Engineer: The target is the CUB domain of zinc metalloproteinase nas-36 from Haemonchus contortus.

Its sequence is: CGGKIVVKEEWQSIESPGFPDPGYDPDQKCNWVFEVAGKRIEFEFIEEFSFLCTSTCVDYVEMKISADLRPTGFRWCCFNIPKGSFVSELNIAVIIFRSQLTNDVGFKLQARAT

The starting minibinder, 82 residues long, is: GSRIEQLVEEIERIARRALSEPDARRIVIVLDLILLAIESPFFENYIKVLRRAARKLLPESSPSYQEIMALIDEIVEEWESQ

A model of the two together, with the target as the first chain:
């Protein structure tokens, strides 16, 4: 899972392993690097979203869309699908999926150049 | 304890009997969250997590799977009756 994605102008998607059924397993990690020349990247979560809800998000999806990719990006867990579009500041973004504790649906995320 | 607490304790006992210690612990973590979430709008989401974990960790044909799923149904029925 994971890898480098050259972003297109049409929507394309990624998903956590096993999405949505049977869902992800514990102890998985996926890293996606999205790149596009001369444009920005628009993301939307779609379909289903569920991660075991803990106060510090032990199972999560993380989105790094700032110009500086070193700090922790936005992290989500719990049961509400994040709403709206998220647009990268530059032409590169990183999506991280991490599971440690249990099993759940995970996420599906669509992306396009904008 | 409450009826839901008694049902949760029974699921834990079955899981510890039927699964390896790491796998049983994954069930127990979700059970603990269910007990904390009885008054939460997320209660049913935690129930779905528990059902998914049981399905992944136990064969559907096993008596332990069937017992756990029946006990989960009882938890939901009890919760709805409140």
């Amino acid at each position: 899972c994971g890898g480098k994605i050259v972003v297109k102008e049409e929507w394309q998607s990624i998903e956590s392993p096993g999405f949505p059924d049977p869902g992800y397993d514990p102890d998985q990690k996926c890293n996606w690097v999205f790149e596009v020349a001369g444009k920005r990247i628009e993301f939307e979560f779609i379909e289903e979203f569920s991660f075991l809800c803990t106060s510090t998000c032990v199972d999560y999806v993380e989105m790094k869309i700032s110009a500086d990719l070193r700090p922790t990006g936005f992290r989500w867990c719990c049961f509400n699908i994040p709403k709206g579009s998220f647009v990268s500041e530059l032409n590169i973004a990183v999506i991280i999926f991490r599971s440690q504790l249990t099993n759940d649906v995970g996420f599906k995320l669509q992306a396009r150049a904008t | 304890g409450s009826r839901i607490e008694q049902l949760v304790e029974e699921i834990e006992r079955i899981a510890r009997r039927a699964l390896s210690e790491p796998d049983a612990r994954r069930i127990v973590i979700v059970l603990d969250l269910i007990l904390l979430a009885i008054e939460s709008p997320f209660f049913e989401n935690y129930i779905k997590v528990l059902r998914r974990a049981a399905r992944k960790l136990l064969p559907e044909s096993s008596p332990s799977y069937q017992e756990i799923m029946a006990l989960i149904d009882e938890i939901v029925e009890e919760w709805e009756s409140q």

Where is the site?

Analyst: Mostly on target loops: an acidic stretch from P20 to D27, a hydrophobic patch of L52, C53 and F79, and the run from Q100 to V105. All structures and outcomes here are computed, not measured.

Engineer: Call the best binder so far the parent. Estimate whether I29->V + Y46->H improves, impairs or maintains its binding.

Analyst: Likely maintains, so the parent stays. In helix 3, Y46 touches target L52, C53 and F79 and hydrogen-bonds to the C53 backbone; histidine keeps only F79. Position 29 in helix 2 grazes the target either way. Binder R26 gains contact with target L101, perhaps compensating.

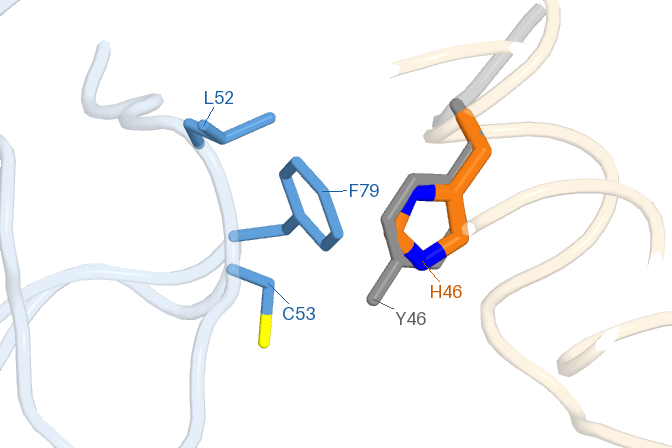
Y46->H beside target L52, C53 and F79, with the old side chain gray, the new one orange and target residues blue. Dashes in these pictures mark polar contacts in a single prediction; only those that persist from model to model count as bonds in the text.

Engineer: Does A53->M + S64->D impair binding?

Analyst: No, predicted binding improves greatly, and this mutant becomes the parent. In helix 3, alanine hardly reaches target T102 and N103, while methionine rests against both. Binder R26 also gains target Q100 and L101, and binder V49 gains T102. Position 64 in helix 4 makes no lasting contact, so I suspect methionine fills a gap, though neither edit is isolated.

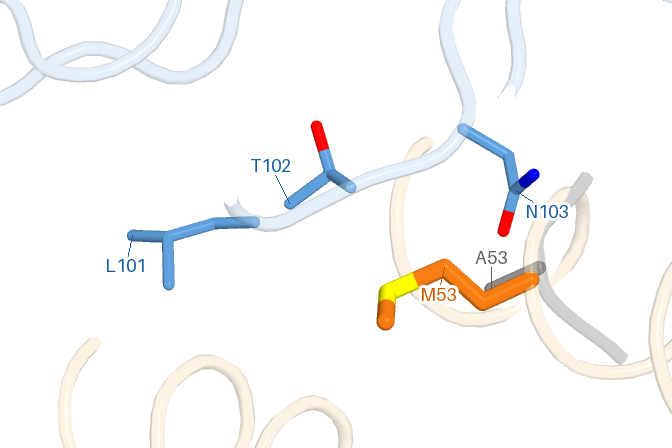
A53->M beside target L101, T102 and N103.

Engineer: My colleague thinks R26->M + V49->Q binds more poorly than the parent. Is that true?

Analyst: Yes, far more poorly, by prediction. In helix 2, R26 loses its salt bridge to target D27 and its hydrogen bond to the Q100 backbone. Position 49 in helix 3 trades target L52 and T102 for N103 and D104. Either edit could be responsible.

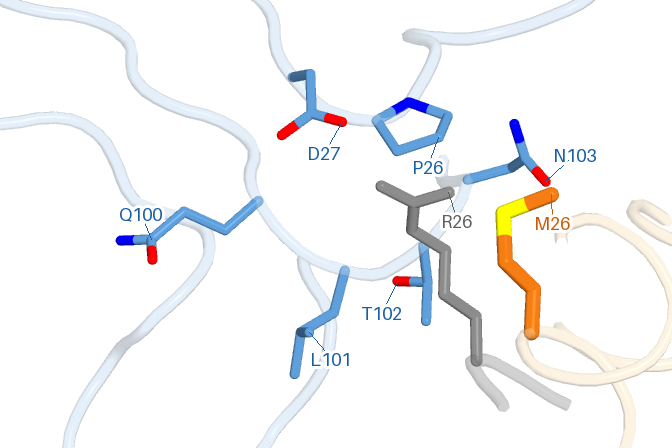
R26->M beside target P26, D27 and Q100 to N103.

Engineer: Should N45->D improve, impair or maintain binding?

Analyst: It likely impairs it. Both helix 3 side chains lie against target F79, and binder F42 gains target C53, so contacts don't explain the loss. A negative charge may be unwelcome beside that aromatic ring.

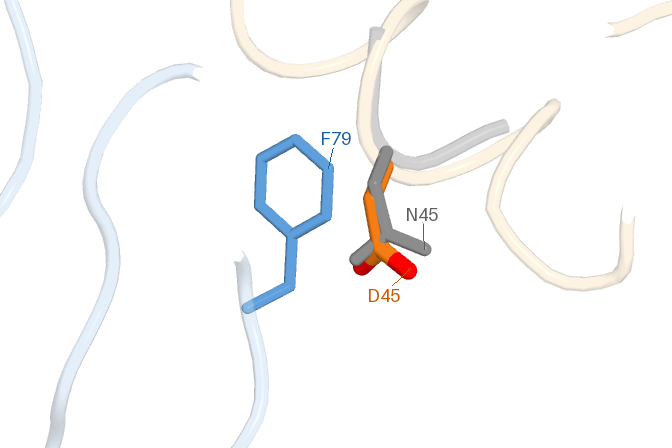
N45->D beside target F79.

Engineer: Does R26->M + Y46->H weaken binding?

Analyst: Yes, predicted binding falls sharply. The mutant has no reliable placement, so I can only infer that losing the parent's bonds to target D27, Q100 and C53 contributes.

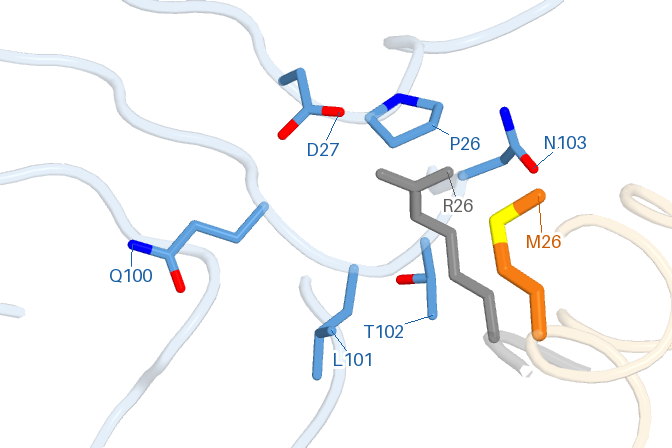
R26->M with target P26, D27 and Q100 to N103.

Engineer: Is R26->F + V30->T weaker than the parent, as my colleague suspects?

Analyst: Yes, it is predicted to be far weaker, and its placement is uncertain. Phenylalanine cannot form a salt bridge with target D27, and threonine adds polarity where V30 in helix 2 meets target L52. Both could matter.

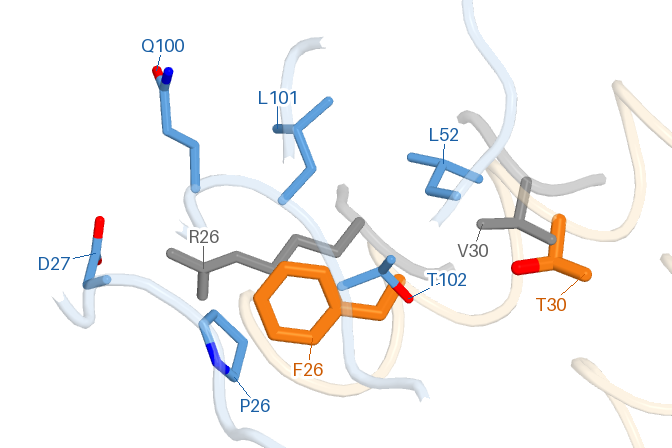
R26->F + V30->T with target P26, D27, L52 and L101.

Engineer: Estimate how R52->N affects binding.

Analyst: It likely impairs it. In helix 3, arginine pairs with target D21 and leans on N103 and D104. Asparagine only hydrogen-bonds to D104, and binder M53 loses target N103. Arginine's reach and charge probably suit this acidic surface better.

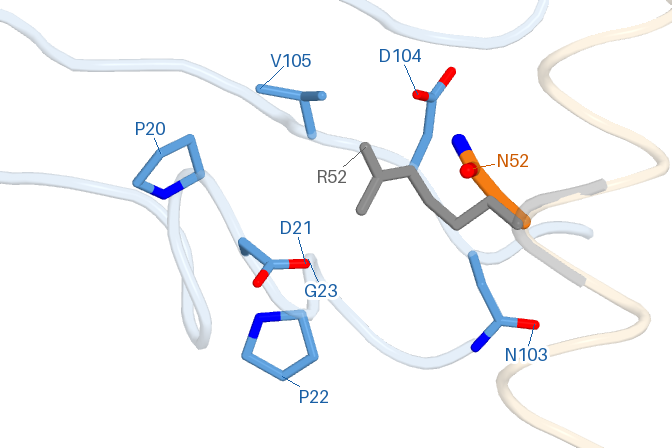
R52->N beside target D21, N103 and D104.

Engineer: Does V49->Q alone impair binding?

Analyst: Yes, severely, in the prediction. Valine nestles against target L52 and T102. Glutamine keeps L52 and hydrogen-bonds to T102, D104 and the N103 backbone, but binder R26 loses target Q100 and binder Y46 loses L52. The new bonds apparently don't repay stripping water from a larger, polar side chain and disturbing its neighbours.

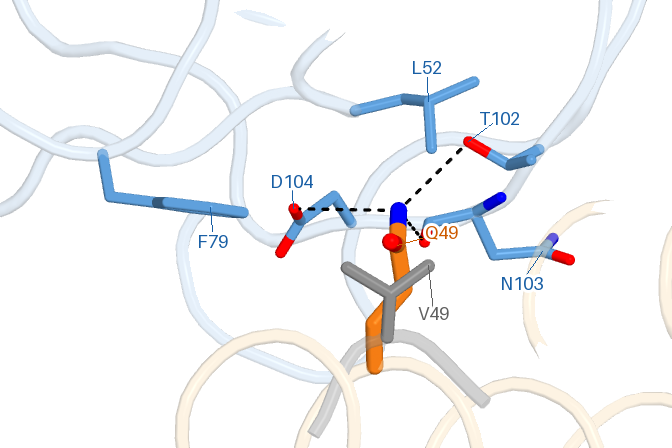
V49->Q beside target L52, T102, N103 and D104.

Engineer: My colleague expects L33->V to bind more poorly. Do you agree?

Analyst: No, it is predicted to bind more strongly, and it joins A53->M + S64->D in the parent. Both helix 2 side chains touch target L52, and binder V30 now reaches target L101. The smaller residue may let the helix settle closer.

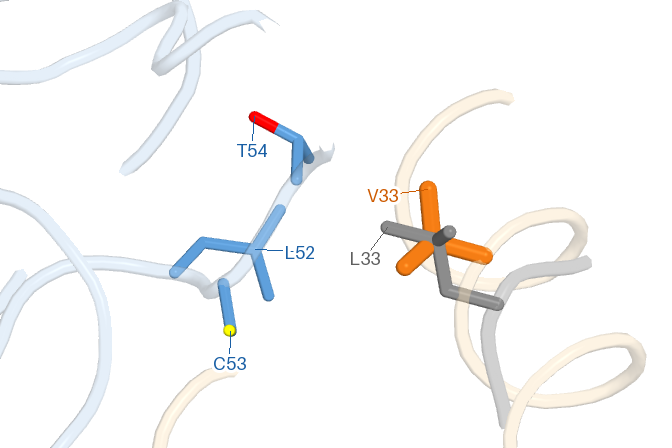
L33->V beside target L52, C53 and T54.

Engineer: Would R26->M alone improve, impair or maintain binding?

Analyst: It likely impairs it greatly, leaving no dependable bound arrangement. Arginine lies along target P26 and L101 while bonding to D27 and the Q100 backbone. Methionine could supply packing but not those polar links, which suggests they are important.

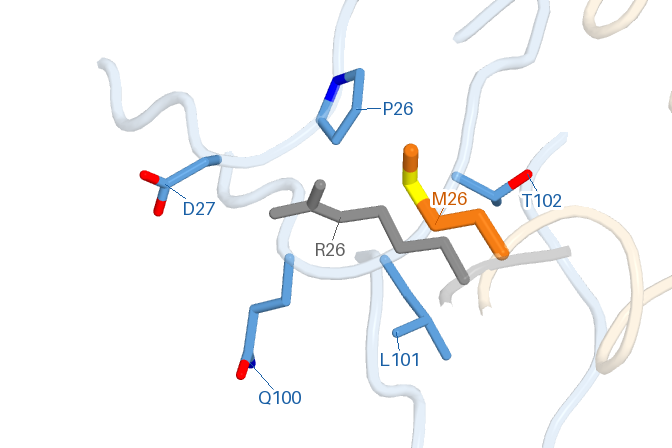
R26->M near target P26, D27, Q100 and L101.

Engineer: Does E21->P + R26->M hurt binding?

Analyst: Yes, the computed loss is large, and the new contacts are uncertain. Binder E21 in helix 2 has no stable target contact, and removing arginine could explain the result alone.

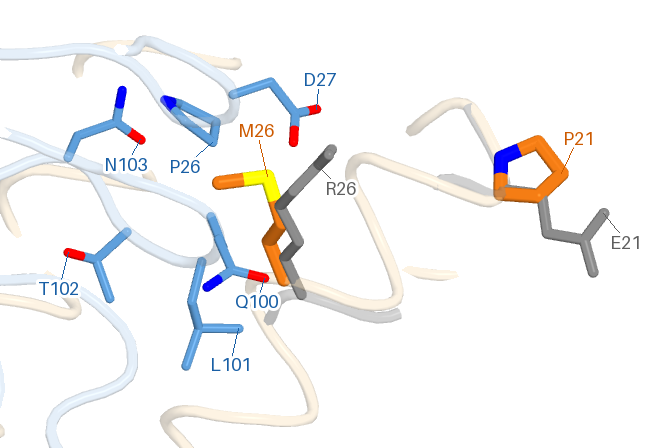
E21->P + R26->M, laid onto the earlier design's pose, with target P26, D27 and Q100 to N103.

Engineer: Is it true, as my colleague thinks, that Y46->L trails the parent?

Analyst: Yes, by a wide predicted margin. Leucine keeps target F79 but loses L52 and C53, including the backbone bond, and binder V33 and V49 also leave L52. Histidine loses the same direct contacts yet is tolerated, so a flat ring may matter more than that bond, although the histidine mutant has another edit and an earlier parent.

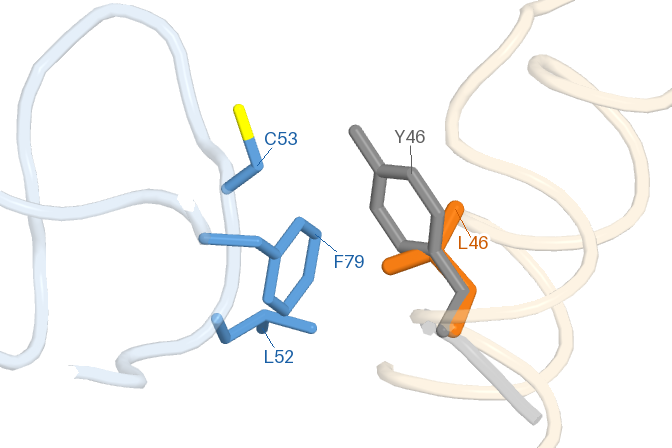
Y46->L beside target L52, C53 and F79.

Engineer: What is your estimate for F42->Y?

Analyst: It likely maintains binding, and the parent keeps F42. Either ring in this binder loop meets target F79. The hydroxyl adds a hydrogen bond to target N80, perhaps merely replacing one to water.

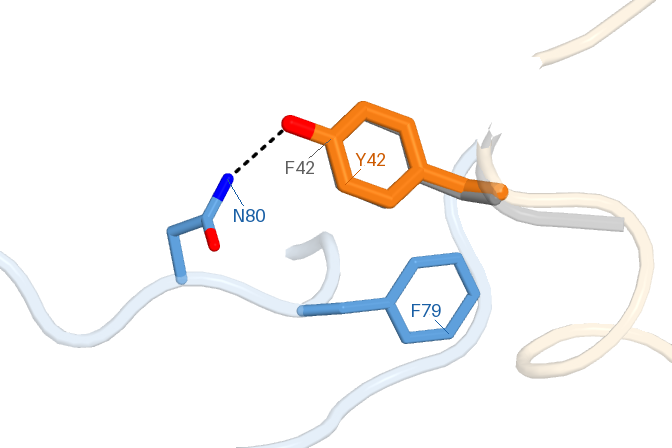
F42->Y beside target F79 and N80.

Engineer: Does R26->M + Y46->H impair binding now that the parent carries V33?

Analyst: Yes, modelled binding is again much worse, with no trustworthy placement. V33 apparently cannot offset removing the side chains that bond to target D27, Q100 and C53.

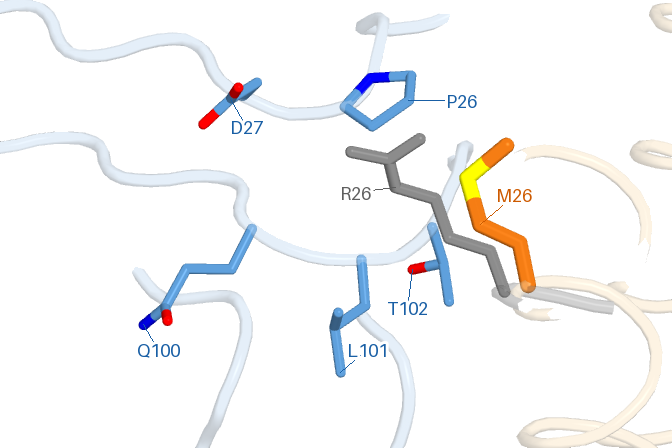
R26->M with target P26, D27 and Q100 to T102.

Engineer: My colleague expects R26->M + V49->Q to weaken this parent. What is your view?

Analyst: The prediction agrees, and the drop is large. No contacts can be trusted, but each edit is harmful alone, probably by disrupting links to target D27 and the Q100 loop.

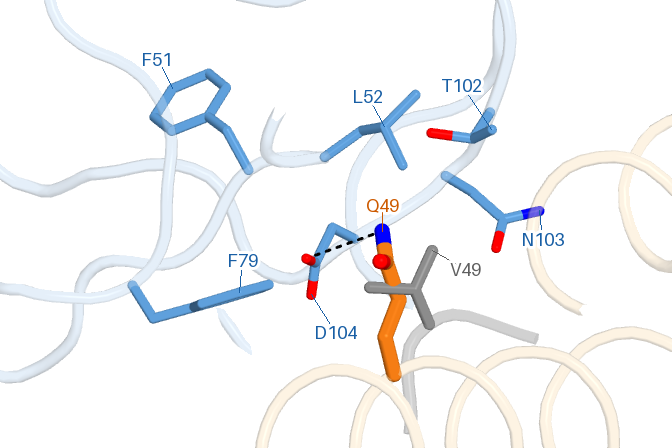
V49->Q with target L52, F79 and T102 to D104.

Engineer: Estimate whether V49->Q + E67->R improves, impairs or maintains binding.

Analyst: Likely impairs, heavily, and the mutant cannot be placed reliably. Binder E67 in helix 4 has no persistent target contact, so losing valine's fit against target L52 and T102 is the likelier cause.

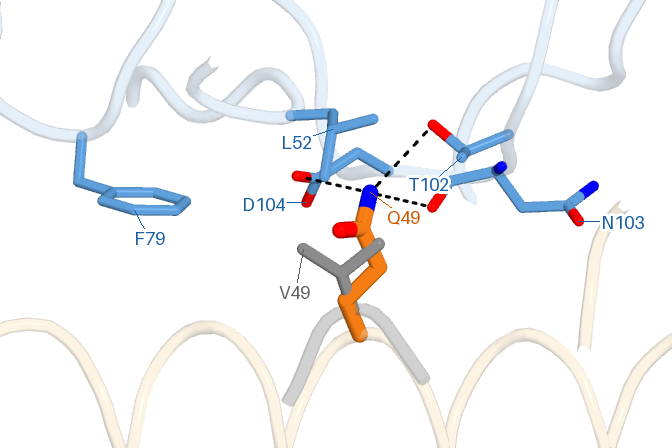
V49->Q near target L52, F79 and T102.

Engineer: Does R26->M + N45->D reduce binding?

Analyst: Yes, expected binding is far weaker, with the geometry unresolved. The edits remove a positive charge near target D27 and add a negative one near F79, plausibly a poor match for this acidic site.

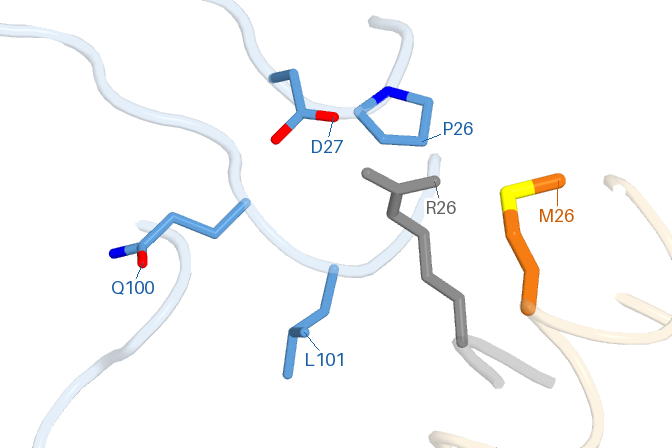
R26->M beside target P26, D27, Q100 and L101.

Engineer: Does L36->Q + V49->Q bind more poorly, as my colleague believes?

Analyst: Yes, much more poorly in the prediction, with no clear placement. Binder L36 in helix 2 doesn't steadily touch the target, and replacing V49 beside target L52 and T102 may suffice to explain the loss.

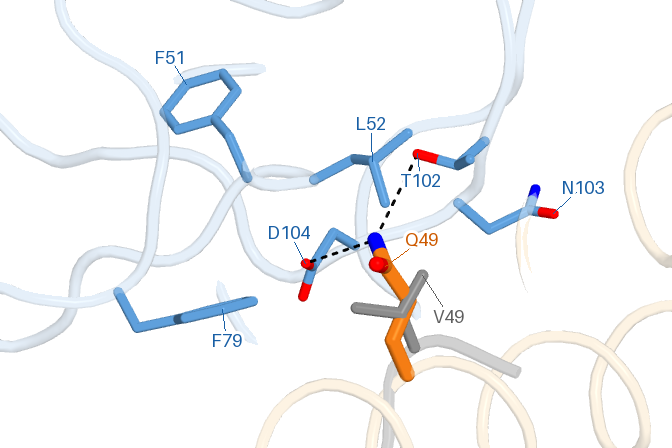
V49->Q with target F51, L52, F79 and T102.

Engineer: Which design is best overall?

Analyst: The one carrying L33->V + A53->M + S64->D. It has a confidently modelled interface and is predicted to bind far better than the start.

Its sequence is: GSRIEQLVEEIERIARRALSEPDARRIVIVLDVILLAIESPFFENYIKVLRRMARKLLPESSPDYQEIMALIDEIVEEWESQ

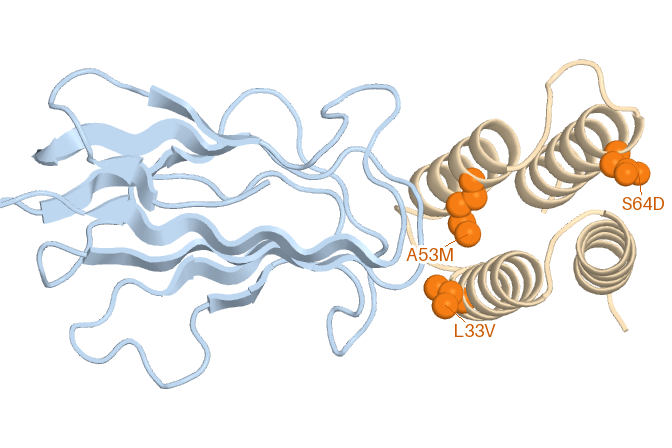
The final complex, with the target pale blue, the binder pale orange and side chains that differ from the start as orange spheres.

Engineer: What does this target want from a binder?

Analyst: The predictions favor long, positive side chains facing the acidic stretch: binder R26 at target D27 and binder R52 at target D21. Binder R55 and K56 also pair with target D21 and D25, though no edit tests them.

Around target L52 and F79, they favor compact hydrophobic residues at binder positions 33 and 49 and an aromatic ring at 46, with phenylalanine or tyrosine comparable at 42. Methionine at binder position 53 probably helps by covering target T102 and N103.

They disfavor replacing binder R26, shortening R52 to asparagine, or placing aspartate at 45, leucine at 46 or glutamine at 49. Here, close fit and complementary charge appear to count for more than added hydrogen bonds.